Client: The target is a VOC family protein from Streptomycetaceae. What site does my nanobody address?

Target sequence: MPILKTYARLWADGLDHSLPLLRTLTGAEPDLLFRFHEIELAAIGDFLVIAGPPSERAKYAHASATVVVSDLDELSEALEAAGAVVTTPETASPTGRFLYARHADGAEVEYVEWVPELVRRIVHRSS

Starting nanobody: QVQLVEYGGGSVQAGGYLRLSCVASGSISSLNFLGWYRQAPGKERELVASIILGTIKVYADSVKGRFTISRDNAKNTVYLQMNSLKPEDTAVYYCAASEFITFRPDYWGQGTQVTVSS

The predicted pose of the binder on its target:
């Protein structure tokens, strides 16, 4: 269950407010553009920008990071054994599957397992 | 605005095959999400297969190895090849597309019925 990639979460009114600086700082374009209702998300470098109206993006402010792992089932077992609580159960997504967990110390994290081809594209920079 | 129209639905016996087509009114080459959803009576609509970022194919576990999604950009068409069909595959199948990867695509077809009899 190794961690493949960790994203620091940033919140914004719109992607156009954040991406110009992040392109400059990271030297890259976004790897992923994702939309969920009124929220637009951009994965760029090691940042995940969560953009949208304040009331909508606040729904995600409880989690401090998005962490891509190789095996979500193994991760979930390790989290529960360590006293963490799954707060959003394993859910399918267009890129694979995800869950939210609150650690025993109170930190909350989104854990994501991507389909293998996406891991190769983004983590290993192939094809 | 992209309009989507599904073709190829119908009735088959278990173990059979069907090929669905989804013809778009405009270019699909820049769309980061192309997908097929299905909805059985009394159930929620579920994602069956998708192409993300132009080339990455993603499948629901229930159809892996049996269904294949593909695209033809020149024809603005997305396909779903459905092999080894089971009665559980009976549903209305919807083509969907969006500029962003999403749970809720922006563009939807009207759906085509697939019925698999035992």
């Amino acid at each position: 269950m190794p961690i493949l990639k960790t994203y620091a979460r940033l919140w914004a009114d719109g992607l156009d407010h954040s991406l110009p600086l992040l392109r400059t700082l990271t030297g890259a374009e976004p790897d992923l553009l994702f939309r969920f209702h009124e929220i637009e998300l951009a994965a760029i470098g090691d940042f995940l920008v969560i953009a949208g109206p304040p009331s909508e993006r606040a729904k995600y402010a409880h989690a401090s990071a998005t962490v891509v792992v190789s095996d979500l089932d193994e991760l979930s077992e390790a989290l529960e054994a360590a006293g963490a609580v799954v707060t959003t159960p394993e859910t399918a997504s267009p890129t694979g599957r995800f869950l939210y967990a609150r650690h025993a110390d109170g930190a909350e994290v989104e854990y994501v397992e991507w389909v293998p081809e996406l891991v190769r594209r983004i983590v290993h920079r192939s094809s | 605005q992209v309009q989507l129209v599904e073709y190829g639905g119908g009735s088959v016996q278990a173990g059979g095959y069907l090929r669905l087509s989804c013809v778009a009114s405009g270019s699909i080459s820049s769309l980061n999400f192309l997908g097929w959803y299905r909805q059985a009576p009394g159930k929620e609509r579920e994602l069956v297969a998708s192409i993300i970022l132009g080339t990455i194919k993603v499948y629901a576990d229930s159809v892996k190895g049996r269904f294949t999604i593909s695209r033809d950009n020149a024809k603005n068409t997305v396909y779903l090849q459905m092999n080894s069909l089971k009665p559980e595959d009976t549903a209305v199948y919807y083509c969907a597309a969006s500029e962003f990867i999403t749970f809720r695509p922006d563009y939807w077809g009207q759906g085509t019925q697939v019925t698999v009899s035992s």

Consultant: The site spans strands, loops and helices, mixing hydrophobic and charged side chains. The structures and binding effects here are plausible, but all are computed, not measured. Numbering is sequential along each chain.

In the binder's CDR3, I101 pairs its backbone with target L33 and R35, flanked by the rings of F100 and F103. CDR2 lies against target L32, T95 and the stretch from V115 to R121.

Client: What does S98E+F100I+I101W do in CDR3?

Consultant: This variant ranks worse than the start. It has no reliable pose, so only the old contacts can guide us. Binder F100 rests on target L33, F34, R35 and E40, while I101 fits against F34, P94 and T95. Tryptophan may be too bulky there, though no swap is isolated.

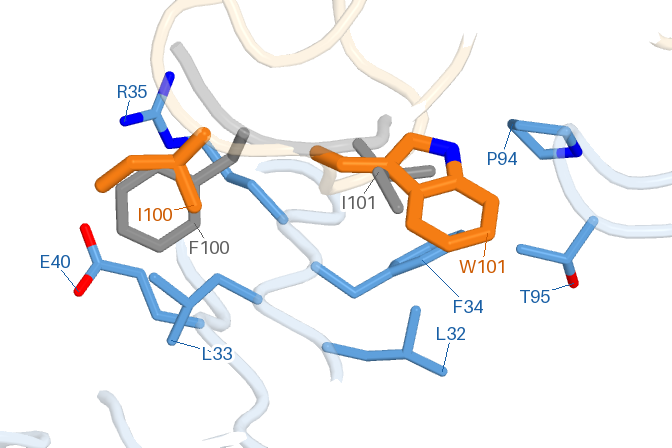
I101W and F100I are overlaid on the earlier pose near target F34 and P94, with old side chains gray, new ones orange and target residues blue. Each close-up shows one of several predicted models, with close polar atoms joined by dashes; the text follows the consensus of the predictions, so the two can differ.

Client: And I56V+F100Q+F103Y?

Consultant: It comes out behind the start. In CDR2, I56 touches target E117, L118 and R121, whereas the shorter valine reaches only E117. Binder Q100 merely grazes the strand that phenylalanine covers, and Y103 keeps target F36, S93 and P94 but loses F98. Thinner hydrophobic packing is a likely cause.

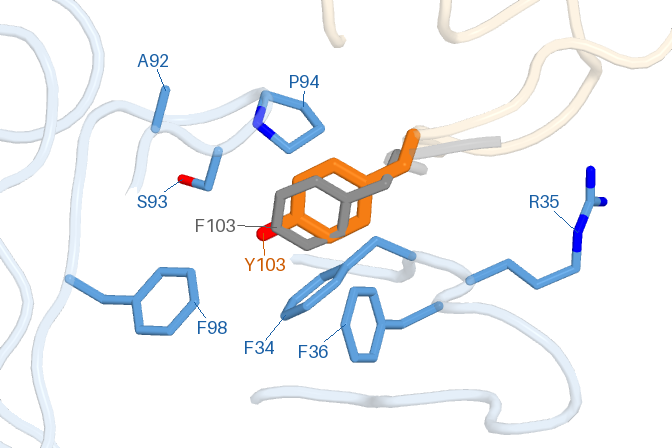
F103Y is shown with target F36, S93, P94 and F98.

Client: How about I101Y+F103L+D106L?

Consultant: That ranks far worse, and cannot be placed with confidence. In the start, binder I101 and F103 both lean on target P94, and D106 forms a salt bridge with target R35. Reshaping that hydrophobic pair while removing the charge may be more than CDR3 tolerates.

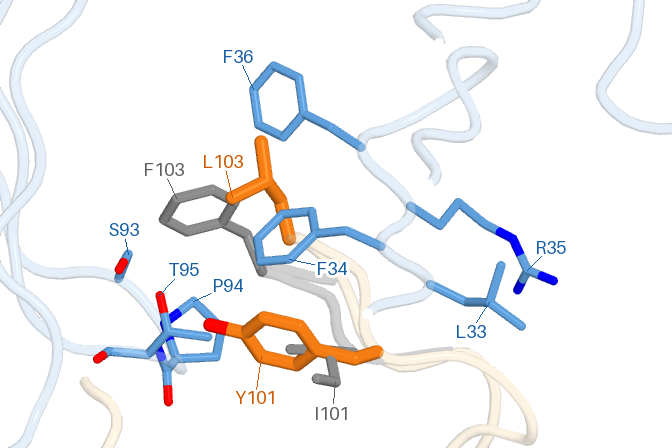
I101Y and F103L are overlaid on the earlier pose beside target F34, F36 and P94.

Client: What happens with T55D+E99K+R104N?

Consultant: It comes out ahead and becomes the current lead, with all three swaps carried forward. In CDR2, aspartate turns T55's hydrogen bond with target R121 into a salt bridge. In CDR3, R104 only brushes target H37, while N104 makes a backbone hydrogen bond to R35. Binder position 99 has no lasting contact either way. Adding an acid and removing an arginine plausibly suits a site bearing arginines, but the credit cannot be divided.

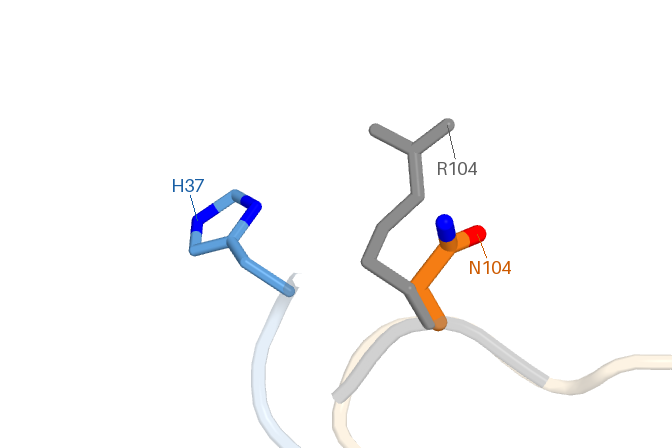
R104N is shown beside target H37.

Client: On that lead, what does F100I+D106Q give?

Consultant: It ranks about level, so neither swap is kept. Binder I100 holds target L33, F34 and R35 but gives up L15 and E40, and Q106 drops the salt bridge. Binder F103 gains a backbone bond with target R35, while I101 loses its bond with target L33 and L53 leaves target L32. The gain may offset the losses, and neither original side chain looks indispensable.

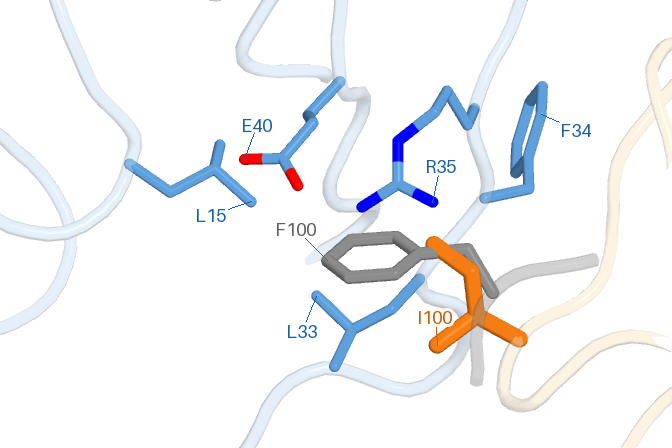
F100I is shown among target L15, L33, F34, R35 and E40.

Client: Where does I101L+T102Y+F103L land?

Consultant: Far behind the current lead. Binder L101 retains the backbone pairing but trades target P94 and T95 for L32. Y102 lies against target R35 and F36 without threonine's hydrogen bond to the R35 backbone, and L103 keeps only F36. Both leucines miss the target's P94 loop, suggesting that shape matters here as well as hydrophobicity.

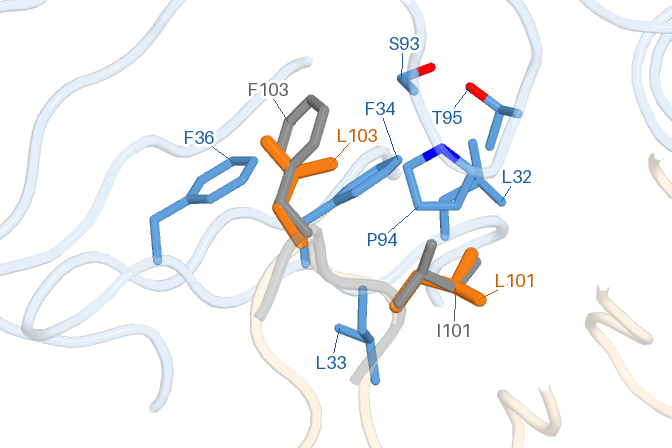
I101L and F103L are shown with target L32, F36, P94 and T95.

Client: What about F103Y+D106S?

Consultant: The variant ranks worse. Binder Y103 stays on target S93 and P94, exchanging F36 and F98 for A92, and S106 offers target R35 a hydrogen bond in place of the salt bridge. Since the D106Q variant loses that bridge and stays level, I suspect tyrosine's polar hydroxyl, though the contacts don't settle it.

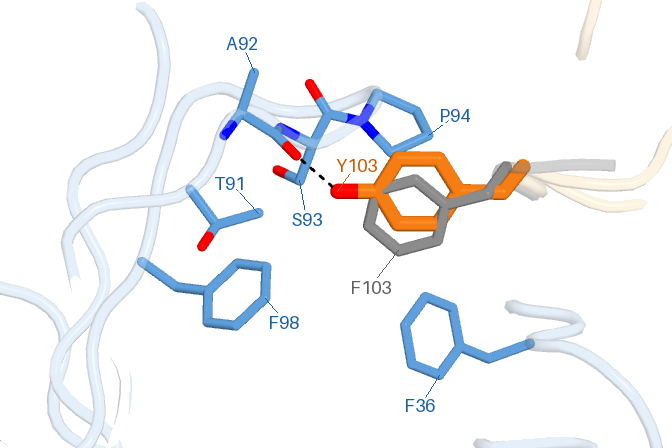
F103Y is shown near target F36, A92, S93 and P94.

Client: And I52D+F103L?

Consultant: It falls far behind in the prediction, with no dependable pose. In the current lead, CDR2's I52 rests against target T95, where aspartate might bury a charge without a partner. Leucine also removes the flat ring that binder F103 lays against target P94. Either could contribute.

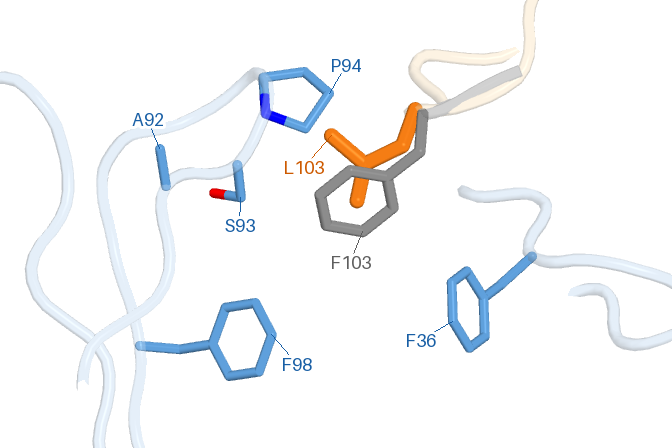
F103L is overlaid on the earlier pose near target F36, P94 and F98.

Client: How does S98G+I101Y+N104H fare?

Consultant: It ranks far worse. Binder S98, I101 and N104 each hydrogen-bond to target R35 in the current lead, and none of their replacements does. Glycine makes no stable contact, and histidine sits against target H37. Tyrosine lies along target L32, L33 and F34, away from P94 and T95. CDR3 seems to lose part of its hold on both strand and loop.

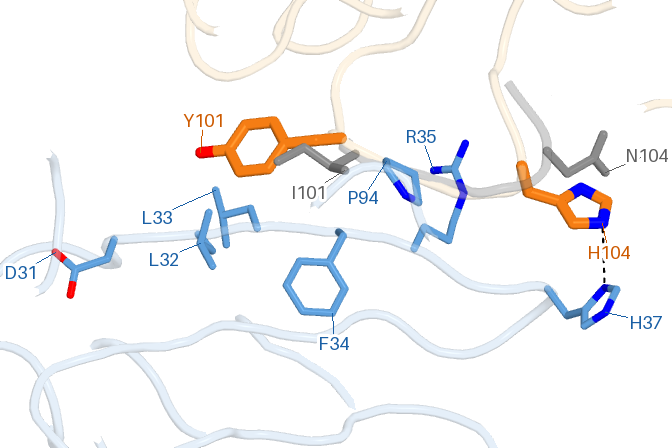
I101Y and N104H are shown with target L32, F34, R35 and H37.

Client: What comes of I56L+S98I+P105A?

Consultant: This one comes out far behind, and its placement is uncertain. Leucine changes the branching of binder I56, which fits against the target helix at L118. Isoleucine cannot reproduce binder S98's side-chain hydrogen bonding. P105 hardly meets target R35, but its rigid ring may help shape CDR3.

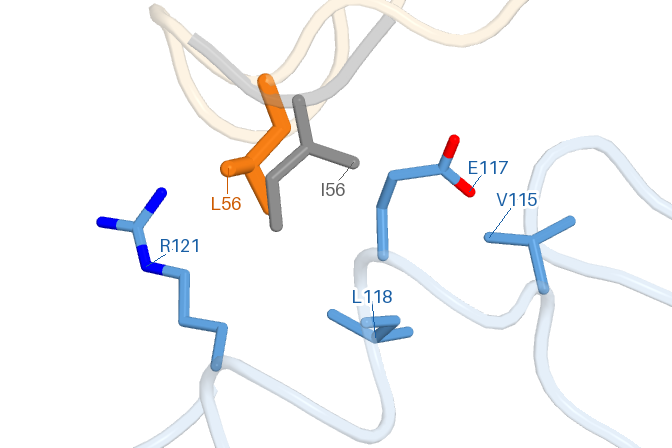
I56L is shown with target V115, E117, L118 and R121.

Client: And D55E+S98A?

Consultant: It ranks worse than the current lead. Binder E55 keeps the charge, yet only skims target R121 instead of forming a salt bridge, and A98 loses the hydrogen bond to target R35. Binder L53 also shifts from target L32 to R121, and V58 picks up target P94. The acid's length may matter, although the missing serine hydroxyl could equally explain the result.

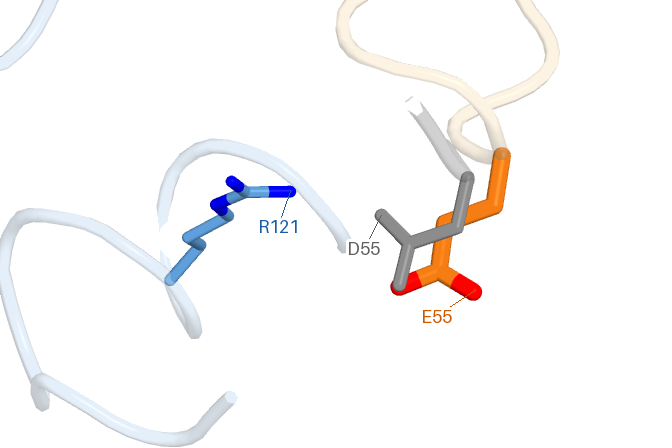
D55E is shown beside target R121.

Client: What does I52V+D55F+F100K do?

Consultant: The prediction puts it far behind, without a trustworthy pose. Phenylalanine removes the acid facing target R121, and valine shortens the side chain on target T95. Lysine brings a positive charge to a patch containing target L15, L33 and F34. Despite the nearby target E40, that probably suits it poorly.

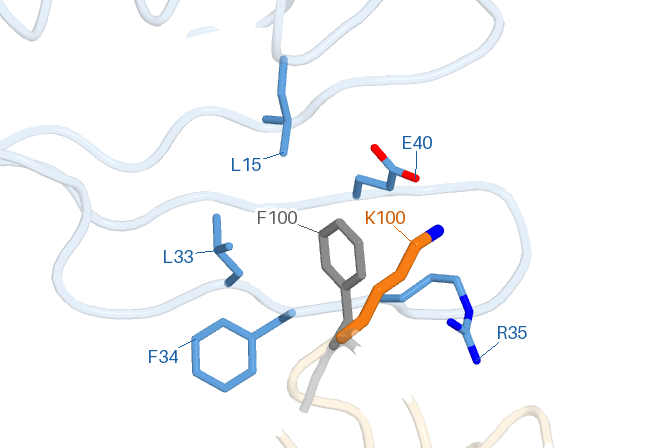
F100K is overlaid on the earlier pose among target L15, L33, F34 and E40.

Client: How about L53W+D55M+T102A?

Consultant: It ranks far worse, and no convincing pose emerges. In the current lead, binder L53 touches target L32, D55 pairs with target R121, and T102 bonds to the target's R35 backbone. Methionine and alanine lack those polar groups, and tryptophan may crowd L32.

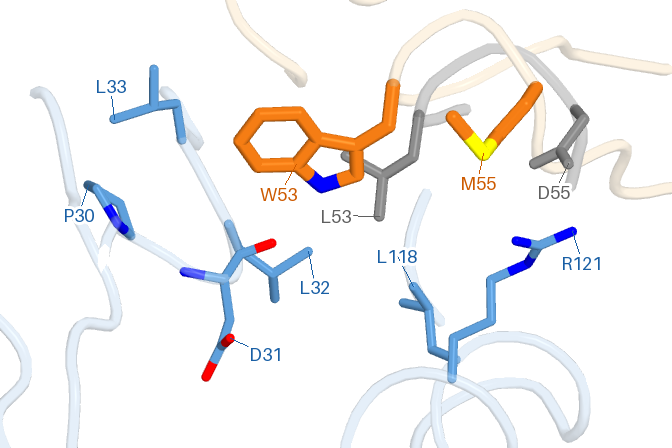
L53W and D55M are shown near target L32, L118 and R121.

Client: What happens with F100E+F103E+P105W?

Consultant: It finishes far behind, with no pose firm enough to read contacts from. Both binder phenylalanines cover largely nonpolar surface, around target F34 and P94, and burying glutamates there would mean stripping water from their charges. Tryptophan in place of proline may also disturb CDR3.

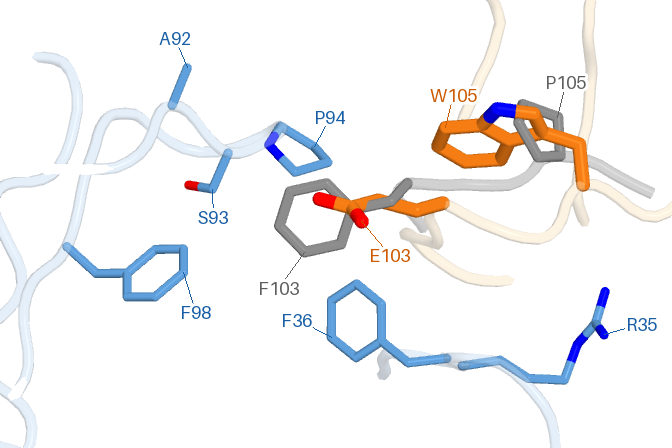
F103E and P105W are shown with target R35, F36 and P94.

Client: And G54V+V58I in CDR2?

Consultant: That ranks better, and both swaps are kept. Binder position 54 has no persistent target contact before or after, and I58 sits on target V115 as valine does. Elsewhere, binder L53 gains a backbone hydrogen bond to target R121, while F103 loses target F36. Valine may restrain the loop more than glycine, or isoleucine may fill its space better, but the contacts don't say which.

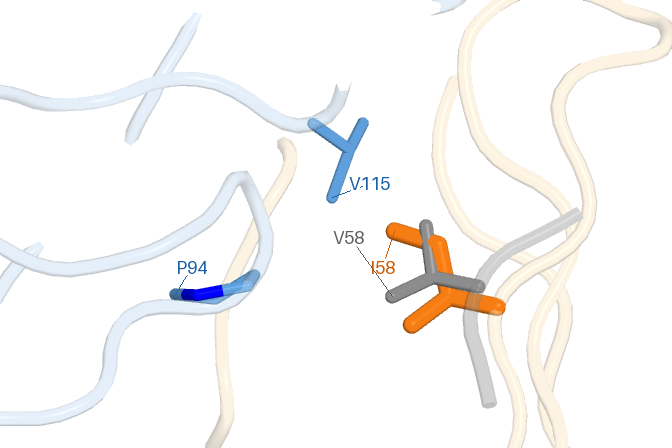
V58I is shown with target P94 and V115.

Client: Which design is best overall?

Consultant: The one carrying G54V+T55D+V58I+E99K+R104N. It ranks far better than the start, and its predicted interface is moderately confident.

Final nanobody: QVQLVEYGGGSVQAGGYLRLSCVASGSISSLNFLGWYRQAPGKERELVASIILVDIKIYADSVKGRFTISRDNAKNTVYLQMNSLKPEDTAVYYCAASKFITFNPDYWGQGTQVTVSS

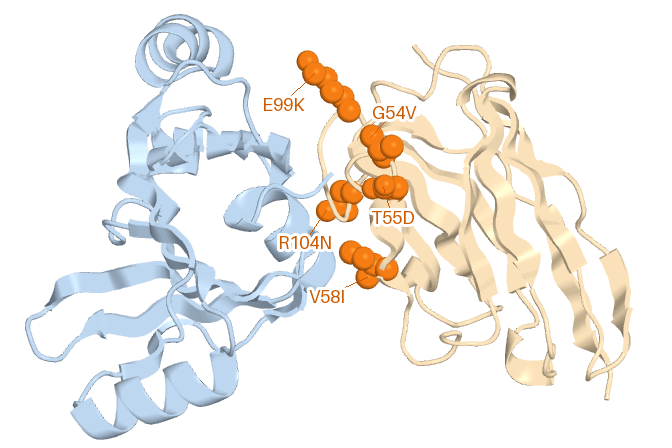
The whole final complex shows the target in pale blue and the binder in pale orange, with side chains that differ from the start as orange spheres.

Client: So what does this target want from a binder?

Consultant: The predictions favor a CDR3 that pairs its backbone with target L33 and R35 while covering P94. That means isoleucine at binder 101, phenylalanine at 103 and a hydrophobic residue at 100. Binder T102 and N104 add hydrogen bonds to target R35, and D106 adds a salt bridge that appears less essential.

In CDR2, they favor aspartate at 55 facing target R121, with aliphatic side chains around it: L53 on target L32, I56 on the helix at L118, and I58 on target V115.

They disfavor variants with aromatics at binder 101, leucine or tyrosine at 103, polar or charged replacements for the CDR3 phenylalanines, or loss of D55. Every variant combines swaps, so each single-position preference remains an inference.